User: My target is a barstar (barnase inhibitor) domain-containing protein from Chromatiales, possibly just one domain of it.

Target: MTIQKCWRQRLRDWLAGEAPLLLLPQAESAEPLLALLDEAGFAPLVVDFGEIADKNDLMTAMREALGLDAWFGANWDALADALHGPDTPAERELVLVLQVPACGLKLASCDFVMLLEIIGEVADSERSCLRGAVVLGGAGAETQPDP

Starting minibinder: SEYLALFFIPMIDKNGNPYEMIVSQGGVLELNINPDDGSAKLELIDPDILLTADSKDGKTFTVTDDGKEKELSAVQAARFLLKKYKEYKEKQAQ

Backbone model:
Amino acid sequence: MTIQKCWRQRLRDWLAGEAPLLLLPQAESAEPLLALLDEAGFAPLVVDFGEIADKNDLMTAMREALGLDAWFGANWDALADALHGPDTPAERELVLVLQVPACGLKLASCDFVMLLEIIGEVADSERSCLRGAVVLGGAGAETQPDP
Amino acid sequence: SEYLALFFIPMIDKNGNPYEMIVSQGGVLELNINPDDGSAKLELIDPDILLTADSKDGKTFTVTDDGKEKELSAVQAARFLLKKYKEYKEKQAQ
Repeated sequence: MTIQKCWRQRLRDWLAGEAPLLLLPQAESAEPLLALLDEAGFAPLVVDFGEIADKNDLMTAMREALGLDAWFGANWDALADALHGPDTPAERELVLVLQVPACGLKLASCDFVMLLEIIGEVADSERSCLRGAVVLGGAGAETQPDP
Repeated sequence: SEYLALFFIPMIDKNGNPYEMIVSQGGVLELNINPDDGSAKLELIDPDILLTADSKDGKTFTVTDDGKEKELSAVQAARFLLKKYKEYKEKQAQ
């Protein structure tokens, strides 16, 4: 199976639709995905989960990735507001690229779910600058054996 | 419409123990395997509804469908729970 061919078609189909999330398998590099999003007129933003172990780490990573100032509160409501963006429309819609580490995601599943729900709500809202998110780094449809 | 694409994401809990999160456009589940006896639990992550499936061997999961027990693979059980979750959400929206 050629992952690159499958993911490009899946990305193209996703961009033409309205679903807030796209799930892509692990890749050696996110750079081809970022380039394709940029060429399609989106502003890609990578959030690397390799060093995110808890909600605090997530909020710090989001503050840095979004270029937020000292007024950013480290809570879910503040993150939703930040992802929605300012009242002034953005030139390009934002696509988050959530990069899952190969060794395993350390953020608690409930916190990751809350993040995905916020992304879905914000992407669905009027005047939002957020198109949605690509989760990069899963394995499709098969259970991997434990060591 | 017939099936959801499922992605298994490797997870590590605070004690360093591996588990899996199953992500789809219809919802998210946890798959926890007890390393001592190989039993497993599949659980949909939602604060308001409890949707689970259990396995004694970590390979076949038991669900109840219209009063009858069925044995399903992890993928089939995840899809069954996601279907029940979709039905629940549709009722909440009415």

Where is the site?

Advisor: It spans target strands around L23 and A139, a loop around L105, and a helix bearing S109 and V113. All structures and binding effects here are computed, with nothing measured.

User: Does mutating the binder from F to W at position 7 and E to H at 20 leave binding intact?

Advisor: Yes, and predicted binding improves. On the binder's first strand, W7 keeps phenylalanine's contacts with target L23 to P25 and G138 to G140, adding a hydrogen bond to G137's backbone. That may explain the gain, since neither residue at 20 steadily touches the target. This mutant becomes the parent.

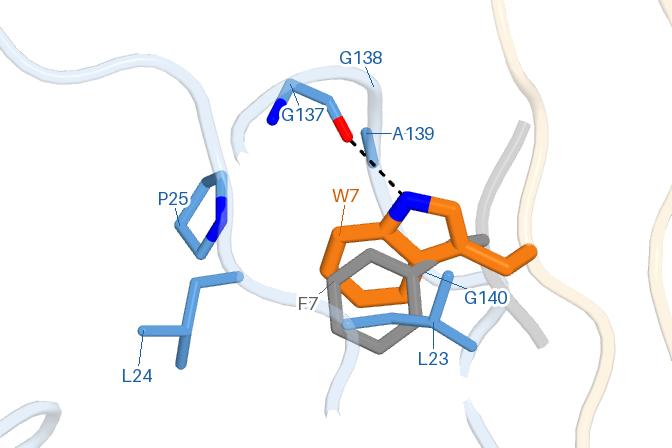
F to W at 7 beside target L23 to P25 and G137 to G140, with old side chain gray, new orange and target blue. Only one of the repeated predictions is pictured each time, with dashes for its possible hydrogen bonds; some don't hold up in repeat predictions, and the text doesn't count them.

User: Are W to R at position 7 and Y to S at 19 worth keeping?

Advisor: No, modelled binding declines. R7 hydrogen-bonds to target G138's backbone but loses L24, G137 and G140, while S19 drops a faint contact with S109. A charge probably suits this nonpolar patch poorly.

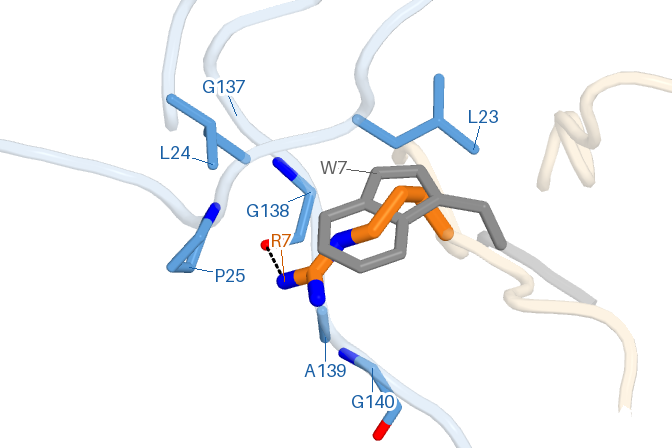
W to R at 7, with target L23 to P25 and G137 to G140.

User: Does the mutant with L to I at position 6 and E to A at 30 lose affinity?

Advisor: Yes, predicted affinity falls sharply. I6 retains the backbone hydrogen bond to target A141, but A30, on the third strand, loses glutamate's hydrogen bond and packing with S109. That loss may be responsible, though binder W7 also shifts away from target L24, P25 and G137.

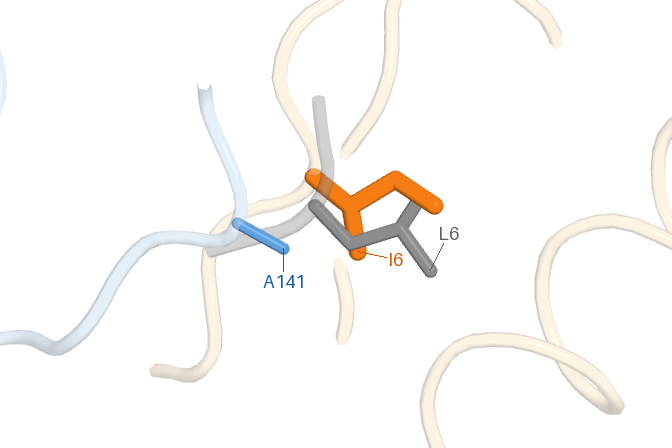
L to I at 6, with target A141.

User: Do E to Q at position 2 and I to A at 9 push affinity up or down?

Advisor: Far down, in the prediction. Position 2 makes no steady contact either way. I9 rests against target V100 and L105, whereas alanine only grazes L105, probably leaving a hydrophobic space unfilled.

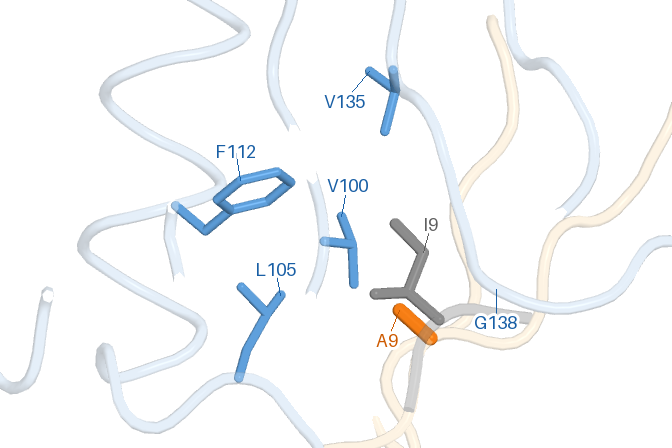
I to A at 9, with target V100, L105 and F112.

User: Would I regret ordering W to L at position 7 with F to Y at 8?

Advisor: No, computed binding improves. L7 gives up target L24, G140 and the G137 hydrogen bond but reaches V135, suggesting that nonpolar fit matters more than that bond. Y8 keeps the backbone bond to A139 but loses contact with A141, and binder Q25 now engages target L21. The credit can't be divided, and both mutations enter the parent.

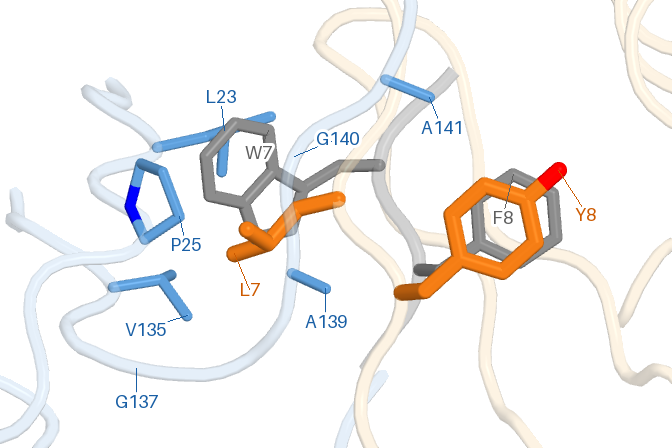
W to L at 7 and F to Y at 8, with target L23, P25, V135 and A139.

User: Do L to Y at position 7 and H to E at 20 leave binding intact?

Advisor: No, they badly impair predicted binding. Y7 hydrogen-bonds to target R10 and touches L23 and A141, abandoning P25, V135, G138 and A139. Position 20 still makes no steady contact, so the hydroxyl may be drawing the ring out of its nonpolar site.

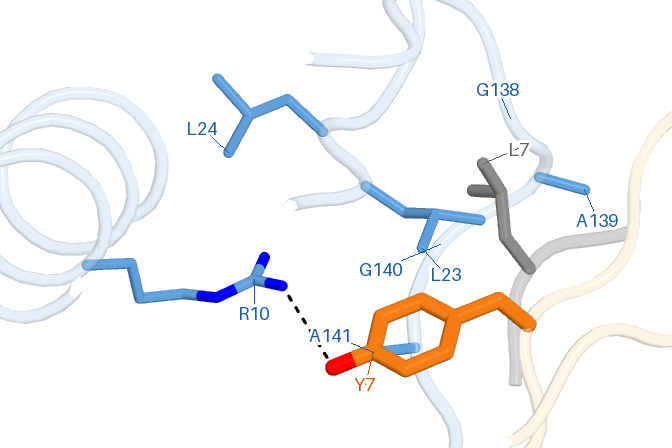
L to Y at 7, with target R10, L23 and A141.

User: Would L to A at position 4 and I to F at 9 be worth adopting?

Advisor: No, modelled binding declines steeply. A4, in a loop, merely brushes target E142. F9 keeps V100 but trades L105 for V135, G137 and G138, while binder M11 and I12 lose contacts. The ring seems too bulky here.

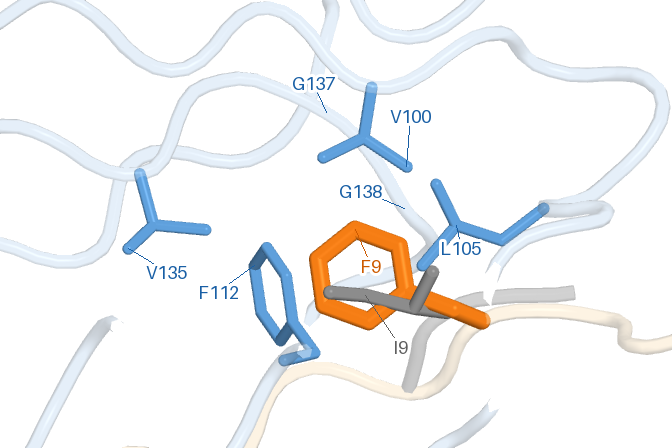
I to F at 9, with target V100, L105 and V135.

User: Do P to V at position 10 and M to L at 11 cost affinity?

Advisor: Yes, the predicted loss is large. In the parent, P10 lies against target G104 and bonds to L105 backbone to backbone, while M11 touches L105 and S109. The mutant can't be placed reliably, so its contacts offer no explanation. Proline's rigidity or methionine's flexibility might matter.

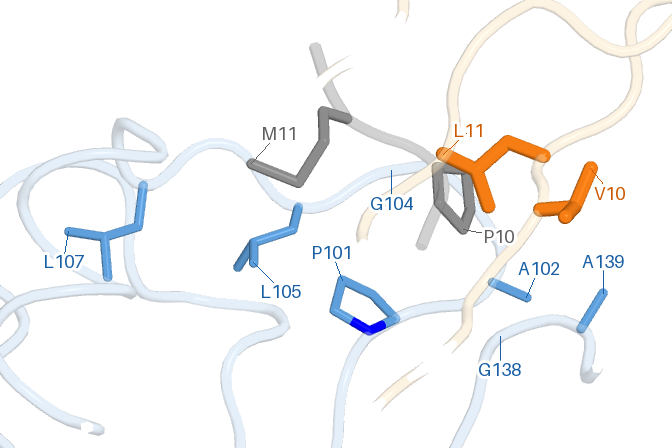
P to V at 10 and M to L at 11, laid onto the parent's pose near target G104 and L105.

User: Which way do E to S at position 2 and R to A at 79 move affinity?

Advisor: Neither way, the model suggests. Loop position 2 and helix position 79 only skim the target's tail, E142 to D146, before and after. Binder L4 gains a backbone bond to T143 without evident benefit. The parent stays.

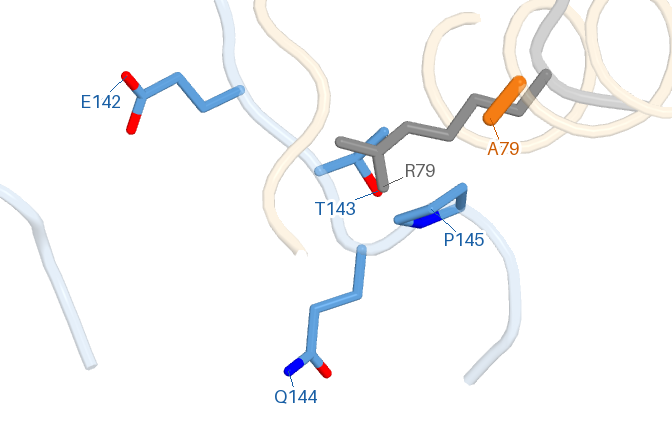
R to A at 79, with target E142 to P145.

User: Would I regret E to K at position 2 with L to A at 6?

Advisor: Not really; predicted binding is unchanged. K2 loses a glancing contact with target D146. A6 only brushes A139 to A141, without the backbone bond to A141, so that bond appears dispensable.

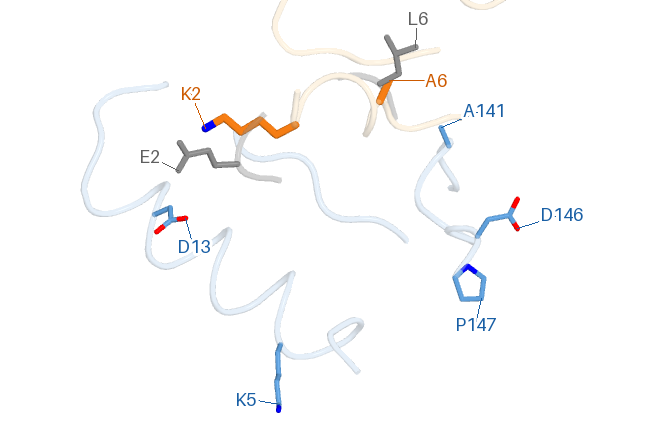
L to A at 6 and E to K at 2, with target A141 and D146.

User: Does binding survive E to K at position 2 with I to V at 45?

Advisor: Yes, essentially untouched in the model. K2 again makes no steady contact. Loop residue V45 keeps isoleucine's contact with target V113 and adds S109 and C110, so either branched side chain seems adequate.

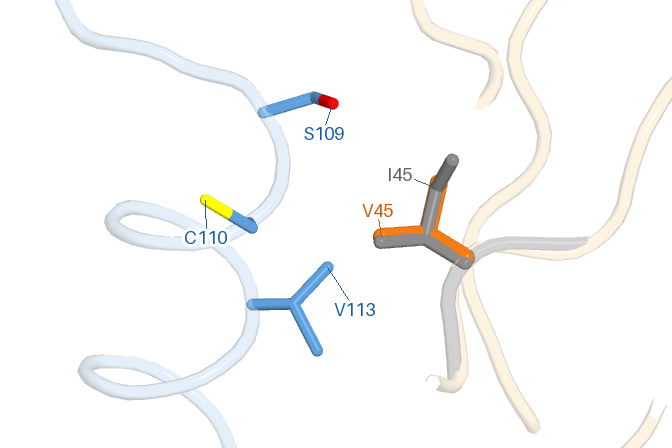
I to V at 45, with target S109, C110 and V113.

User: Are Y to F at position 8 and M to Y at 11 worth keeping?

Advisor: No, computed binding is much weaker. F8 keeps the backbone bond to target A139 and regains A141. Y11 holds S109 but swaps L105 for A108, and binder I12 loses G104. Since earlier parents carry F8, the bulky ring at 11 is the likelier cause.

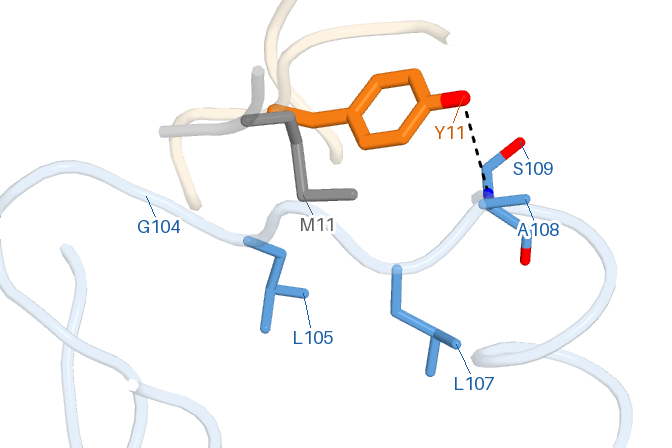
M to Y at 11, with target L105, A108 and S109.

User: Does the mutant with S to N at position 1 and R to T at 79 lose affinity?

Advisor: No, predicted affinity is preserved. Position 1 stays clear of the target. Where arginine only grazes the tail, T79 settles against target T143 and Q144 and hydrogen-bonds to Q144's backbone. Extra contact there apparently adds little.

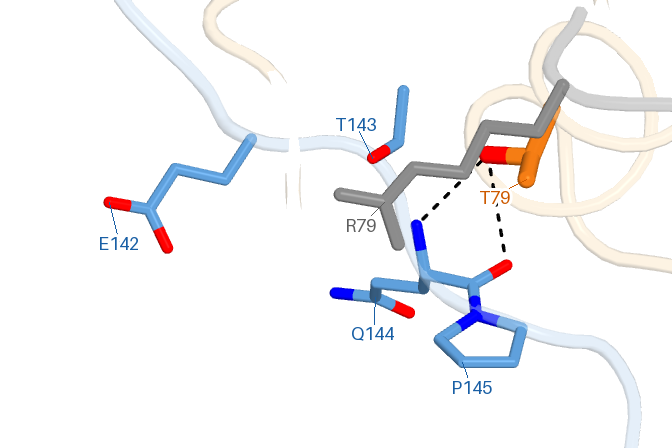
R to T at 79, with target T143 and Q144.

User: Do L to Y at position 4 and Y to W at 8 raise or lower affinity?

Advisor: Neither, as modelled. Position 4 has no steady contact either way. W8 keeps the backbone bond to target A139 and adds A141, suggesting that the backbone matters more than the choice of ring.

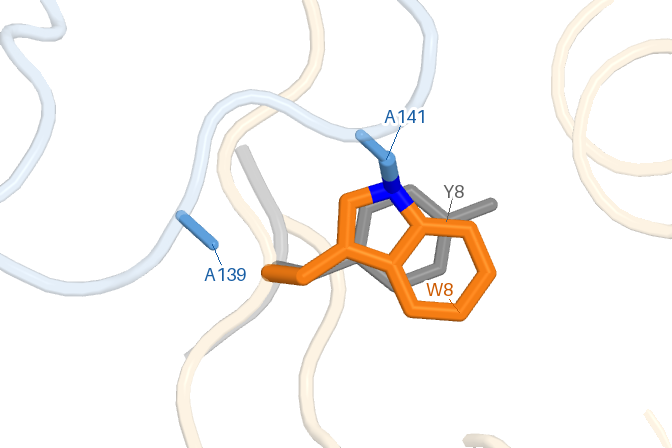
Y to W at 8, with target A139 and A141.

User: Would I regret ordering Y to F at position 8 with V to I at 23?

Advisor: Not really; expected binding holds steady. F8 again keeps target A139 and adds A141. On the second strand, I23 extends valine's contact with target L23 to F112 and L116, so there seems to be room but no reward.

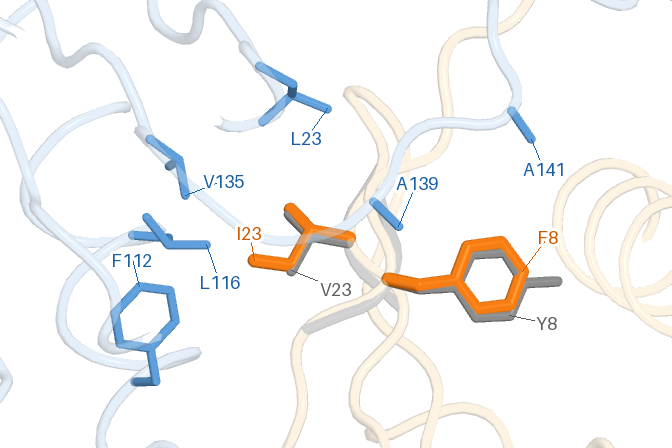
V to I at 23 and Y to F at 8, with target L23, F112, L116 and A139.

User: Do A to K at position 5 and V to I at 28 leave binding intact?

Advisor: No, they impair predicted binding. Loop residue 5 moves from brushing target E142 to lying against R10, while I28, on the third strand, adds L116 to valine's V113 contact. Like-charge repulsion with R10 or crowding at the helix could be responsible.

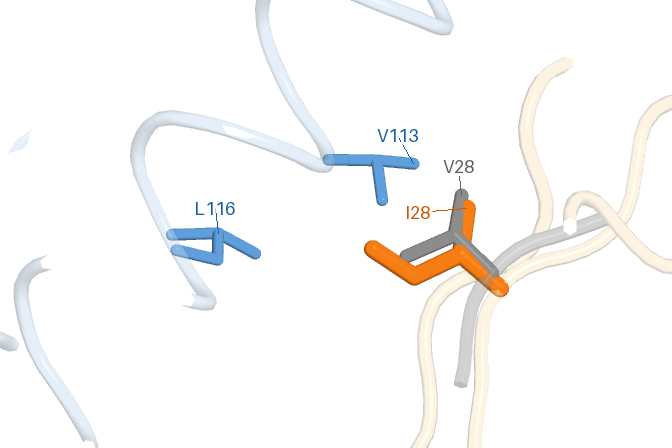
V to I at 28, with target V113 and L116.

User: Which design is best overall?

Advisor: The parent carrying L7, Y8 and H20, predicted to bind far better than the start, with a confidently modelled interface.

Its sequence: SEYLALLYIPMIDKNGNPYHMIVSQGGVLELNINPDDGSAKLELIDPDILLTADSKDGKTFTVTDDGKEKELSAVQAARFLLKKYKEYKEKQAQ

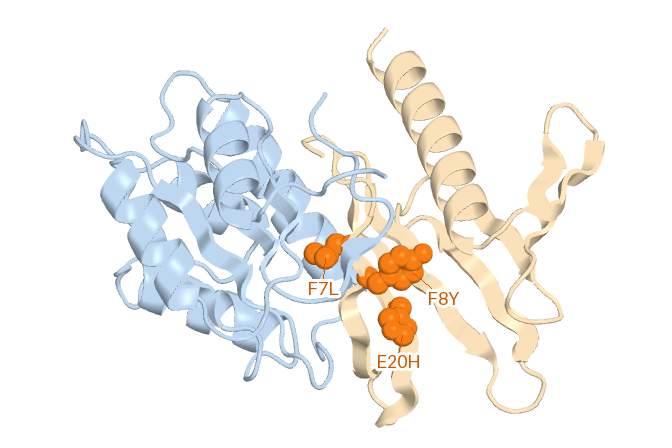
The final complex, with target pale blue, binder pale orange and side chains differing from the start as orange spheres.

User: What does this target want from a binder?

Advisor: The predictions favor a binder strand whose backbone bonds to target A139 through position 8 and to L105 through positions 10 and 12. They favor nonpolar leucine at 7 against target L23, P25 and V135, mid-sized isoleucine at 9 against V100 and L105, and keeping P10 and M11. Facing the target helix, they favor E30 bonding to S109 and small branched hydrophobics at 28 and 45 against V113. Position 8 accepts F, Y or W, and extra contact with the target's tail brings little.

They disfavor R or Y at 7, A or F at 9, Y at 11, A at 30, and K5 with I28. Because the mutations come in pairs, these single-position preferences remain inferences.